The target was a DUF177 domain-containing protein.

Target sequence: MKIPFSKINTKEYPFKLNLENIIFEGNLVKINPKLVKINAIMQGFIYRPCDSCGTELELEIKENLELFASDGIFKDEANELSNTIEFFDGHIDLIEVAISELEAYLSDYFYCINCNN

Starting nanobody, numbered sequentially along the chain: QVQLVESGGALVQPGGSLRLSCAASGFTFRLYDMRWYRQAPGKEREWVAAIFALFGGPTYEDSVKGRFTISRDDARNTVYLQMNSLKPEDTAVYYCAAHHGLKFSDPRRVNDNGHWGQGTQVTVSS

All structures and binding effects described here were computed, and confirming them would take experiments.

The first variant, R30G+G56L, reduced predicted binding relative to the starting design, which remained the parent. R30, in the binder's CDR1, had formed a salt bridge with target E103 and rested against target I99, while G56 in CDR2 had only grazed target R48. The variant could not be placed confidently on the target. Losing the charge pair or crowding CDR2 with a leucine could each have been responsible.

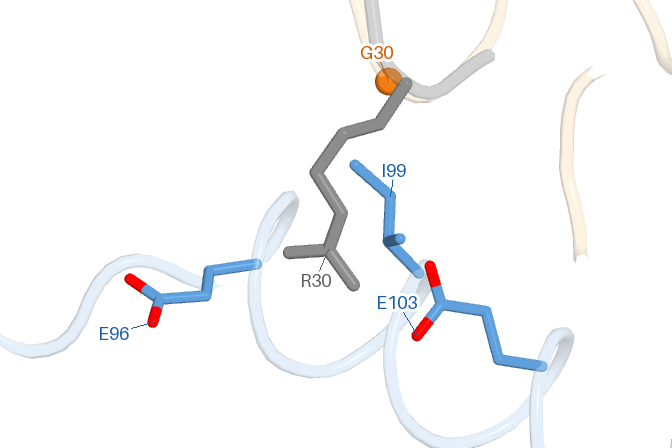
R30G near target E96, I99 and E103, with the old side chain in gray, the new one in orange and target residues in blue. Only one of the repeated predictions is pictured each time, with dashes for its possible hydrogen bonds; the text goes by what most predictions agree on, which may be fewer bonds.

With F55L+F104R, predicted binding was also reduced, and neither mutation was kept. In the parent, F55 in CDR2 lay against target S107, and F104 in CDR3 covered target Y47, R48, P49 and E56. No reliable bound structure emerged for the variant. An arginine may have been poorly suited to a site beside target R48, but its effect could not be separated from that of F55L.

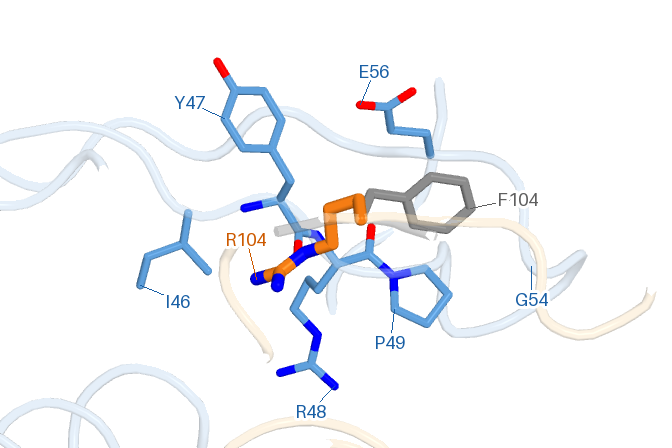
F104R, overlaid on the parent's pose, with target Y47, R48, P49 and E56.

F52V improved predicted binding and became the new parent. This CDR2 position touched target P49 both before and after the mutation, so a change of partner did not explain the gain. Perhaps the compact valine preserved the nonpolar contact with proline while fitting more easily than an aromatic ring.

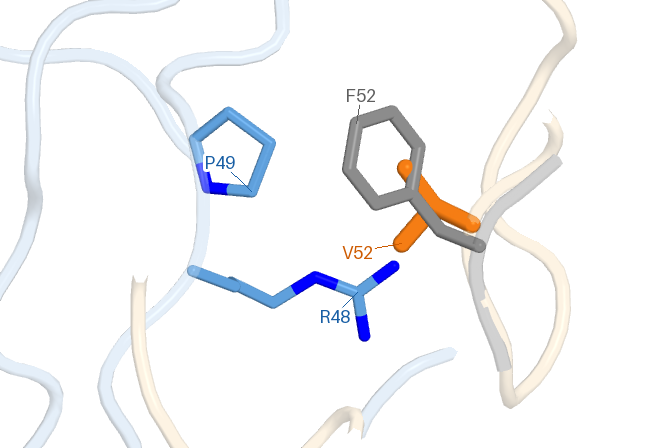
F52V beside target R48 and P49.

K103F sharply reduced predicted binding and was dropped. The parent's lysine, in CDR3, lay along target E20 and formed a salt bridge with it. Phenylalanine offered that carboxylate no positive partner, a likely reason why the variant had no well-defined binding mode.

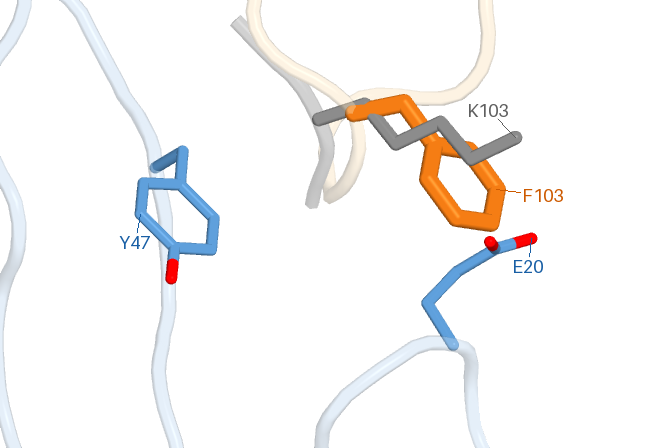
K103F, superimposed on the parent's pose, with target E20 and Y47.

A53E reduced predicted binding, so the alanine stayed. It had made only marginal contact with target R48 from CDR2. Although a glutamate could in principle pair with that arginine, the variant gave no trustworthy complex. The longer, acidic side chain may have lacked room or been repelled by nearby target E103.

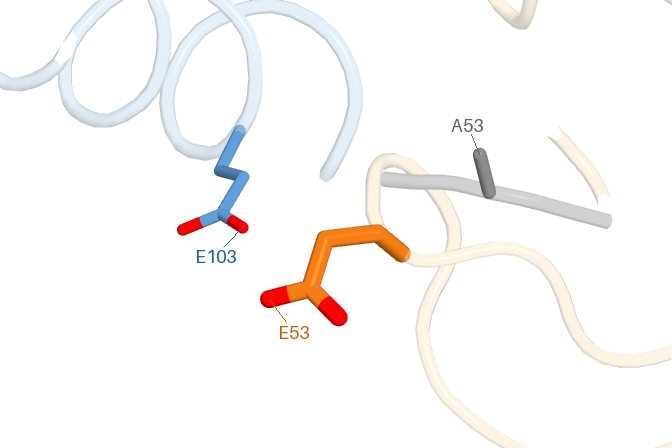
A53E shown with target E103.

After F104K, predicted binding was essentially unchanged, and the parent was retained. The lysine still leaned on target Y47, but the backbone hydrogen bond to that residue was lost, as were the contacts with target R48, P49 and E56. New backbone hydrogen bonds, from binder L102 to target N21 and from binder S105 to target E56, may have compensated. Position 104 thus appeared not to require a ring, and positive charge alone was unlikely to explain the result of F55L+F104R.

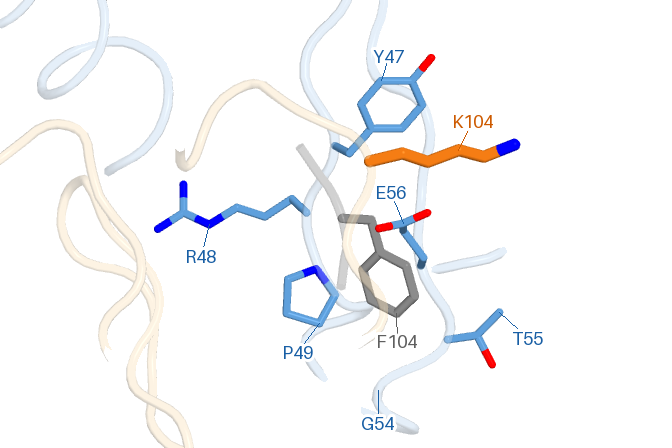
F104K among target Y47, R48, P49 and E56.

The pair V52Y+H100L greatly reduced predicted binding and was not carried forward. Binder V52 had contacted target P49, and H100 in CDR3 had contacted target E20; with both replaced, the binder's placement became uncertain. A penalty for restoring a large ring at 52 would agree with the F52V result, but leucine at 100 also removed a polar neighbor of the glutamate. Either or both could have mattered.

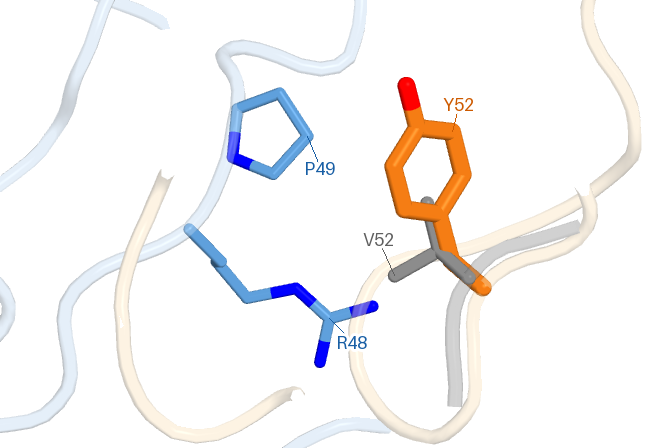
V52Y, laid over the parent's pose, beside target R48 and P49.

L102D caused a large reduction in predicted binding, and the parent kept its leucine. This CDR3 residue had nestled against target E20, I22, I46 and the target's own L102, with a backbone hydrogen bond to target Y47. The variant yielded no convincing complex, probably because aspartate brought a negative charge into a mostly hydrophobic pocket bordered by a glutamate.

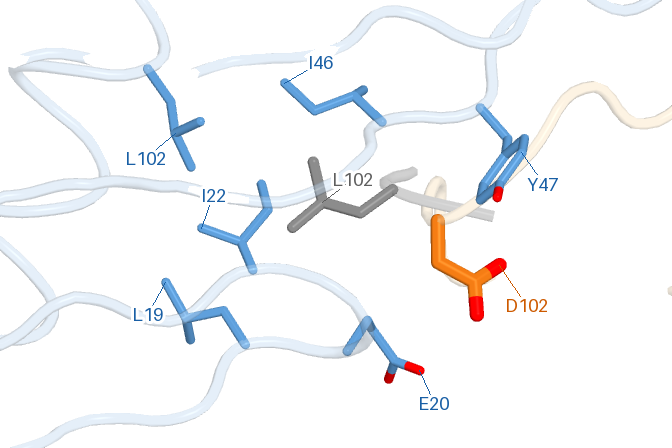
Binder L102D, overlaid on the parent's pose, with target L19, E20, I22, I46, Y47 and L102.

With F55G, predicted binding improved, and the mutation joined F52V in the parent. The phenylalanine had rested on target E103 and S107, whereas glycine made no lasting contact. A backbone hydrogen bond from binder L54 to target R48 also disappeared, so the contacts did not account for the gain. Glycine may have relaxed the CDR2 turn, or removing the ring may have left target E103 better exposed to water.

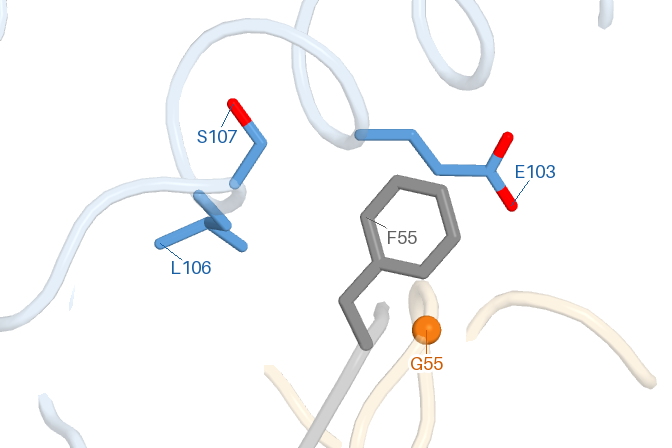
F55G near target E103, L106 and S107.

L102F strongly reduced predicted binding and was set aside. The parent's leucine still occupied the pocket formed by target E20, I22, I46 and L102, but the phenylalanine variant had no dependable bound arrangement. Hydrophobic character alone seemed insufficient: the pocket probably also selected for size and shape, accepting a branched side chain more readily than a broad, rigid ring.

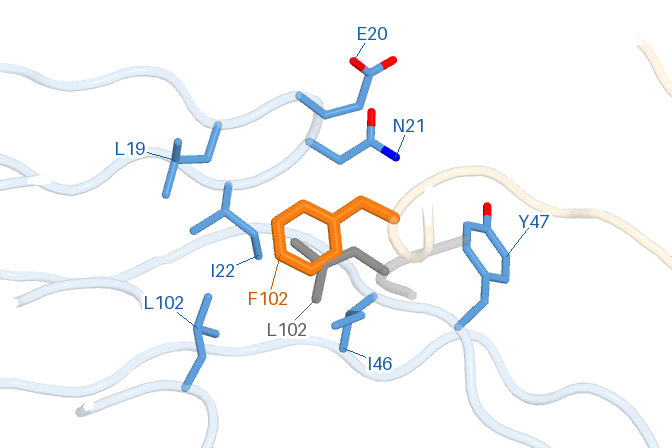
Binder L102F with target L19, E20, I22, I46, Y47 and L102.

T28Y+G114D greatly improved predicted binding, and both mutations passed into the parent. T28 in CDR1 had only brushed target I95 and I99. The tyrosine spread across target D93, I95, E96 and I99 and formed a hydrogen bond with D93, a good chemical match for a nonpolar helix surface with an acidic edge. Position 114 in CDR3 had no persistent target contact as either residue.

Elsewhere, backbone hydrogen bonds formed from binder L54 to target R48 and from binder S105 to target E56. Binder L102 lost touch with target I22, and binder F104 lost its contact with target P49 and its backbone bond to target Y47. The new contacts pointed to Y28 as the likelier source of the gain, although an indirect contribution from D114 could not be excluded.

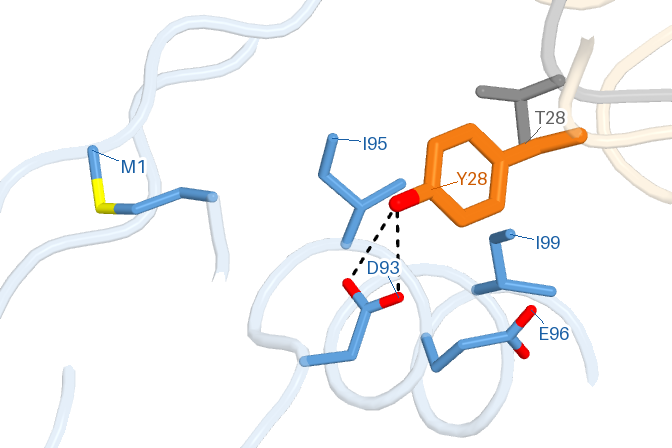
T28Y with target D93, I95, E96 and I99.

When L102D was tried on this parent, predicted binding was again sharply reduced, and leucine was retained. Its neighbors here were target L19, E20, I46 and L102, and the aspartate variant once more could not be positioned with confidence. The added CDR1 contacts apparently could not offset a charge in this pocket.

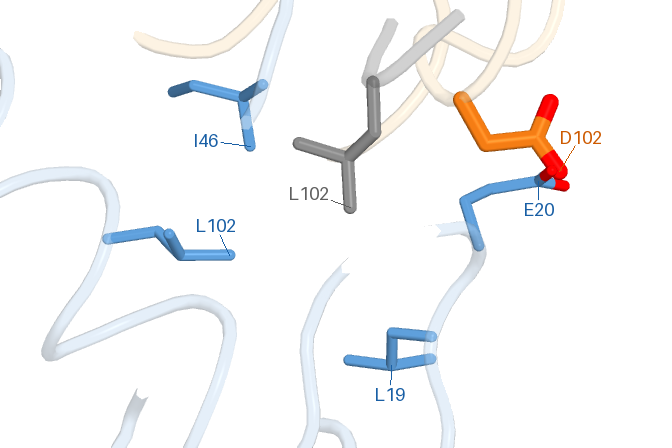
Binder L102D, superimposed on the parent's pose, with target L19, E20, I46 and L102.

Y28F+S105D reduced predicted binding by a wide margin and was discarded. Phenylalanine at 28 still touched target I95 and I99, but it lacked the hydroxyl for the hydrogen bond and no longer contacted target D93 or E96. In CDR3, the backbone hydrogen bond from S105 to target E56 gave way to an aspartate close to that same acidic residue. Both changes looked unfavorable, and their shares of the loss were unresolved.

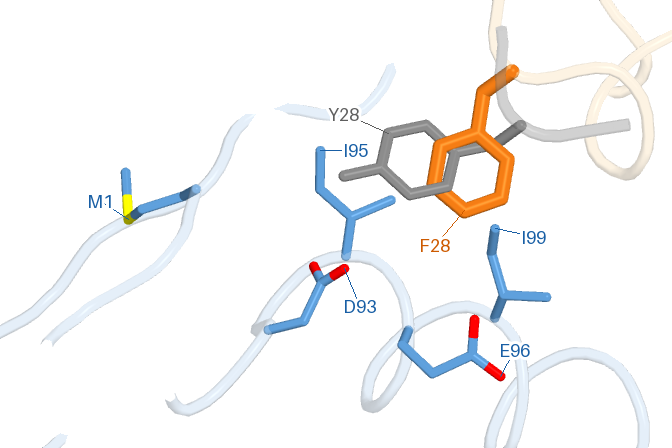
Y28F beside target D93, I95, E96 and I99.

Y28M on its own greatly reduced predicted binding, so tyrosine stayed. Methionine reached only target I95, giving up the hydrogen bond and the contacts with target D93, E96 and I99. Because binder D114 was still present, this variant isolated the importance of position 28. A flexible nonpolar chain seemed a poor substitute for a ring with a polar tip.

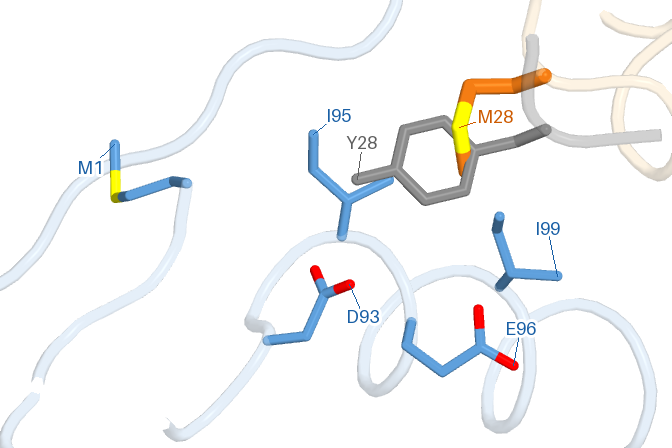
Y28M near target D93, I95, E96 and I99.

For R30Y, predicted binding was reduced, and the parent stood. Tyrosine kept the contact with target I99 and both touched and hydrogen-bonded to target E103, but the arginine's salt bridges to target E96 and E103 were gone. Binder L54 also lost contact with E103, while framework residue D74 no longer sat unfavorably close to it. That relief and a neutral hydrogen bond were apparently worth less than two charge pairs.

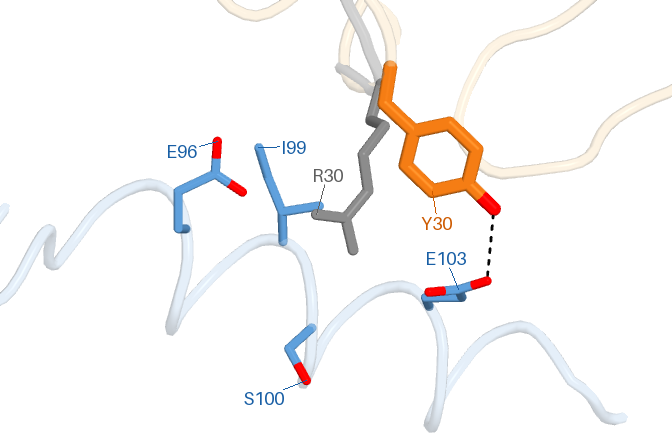
R30Y with target E96, I99, S100 and E103.

The best design overall carried T28Y+F52V+F55G+G114D. Its predicted binding was greatly improved over the start, and its interface was modelled with confidence.

Final sequence: QVQLVESGGALVQPGGSLRLSCAASGFYFRLYDMRWYRQAPGKEREWVAAIVALGGGPTYEDSVKGRFTISRDDARNTVYLQMNSLKPEDTAVYYCAAHHGLKFSDPRRVNDNDHWGQGTQVTVSS

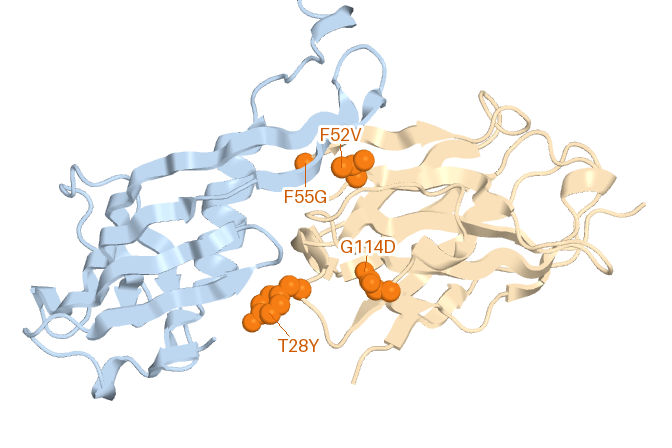
The whole final complex, with the target in pale blue, the binder in pale orange and side chains that differ from the start as orange spheres.

Taken together, the predictions favored a binder anchored through CDR1 and CDR3. On the target's helix, they favored tyrosine at binder position 28, covering target I95 and I99 and bonding to nearby D93, and arginine at 30, pairing with target E96 and E103. Binder L31 added contact with target I99. In CDR3, they favored leucine at 102 for the pocket lined by target L19, I46 and L102, and lysine at 103 beside target E20, which binder H100 also touched. Position 104 accepted phenylalanine or lysine against target Y47. In CDR2, small residues at 52 and 55 were preferred to phenylalanine, while A53 and L54 made backbone hydrogen bonds to target R48 and L54 lay against the helix.

The changes to avoid, according to the predictions, were a negative charge or an aromatic ring at binder position 102, loss of the positive charges at 30 and 103, and replacement of the tyrosine at 28. Adding acidic side chains near the target's glutamates was also disfavored, at binder position 53 and, less certainly, at 105.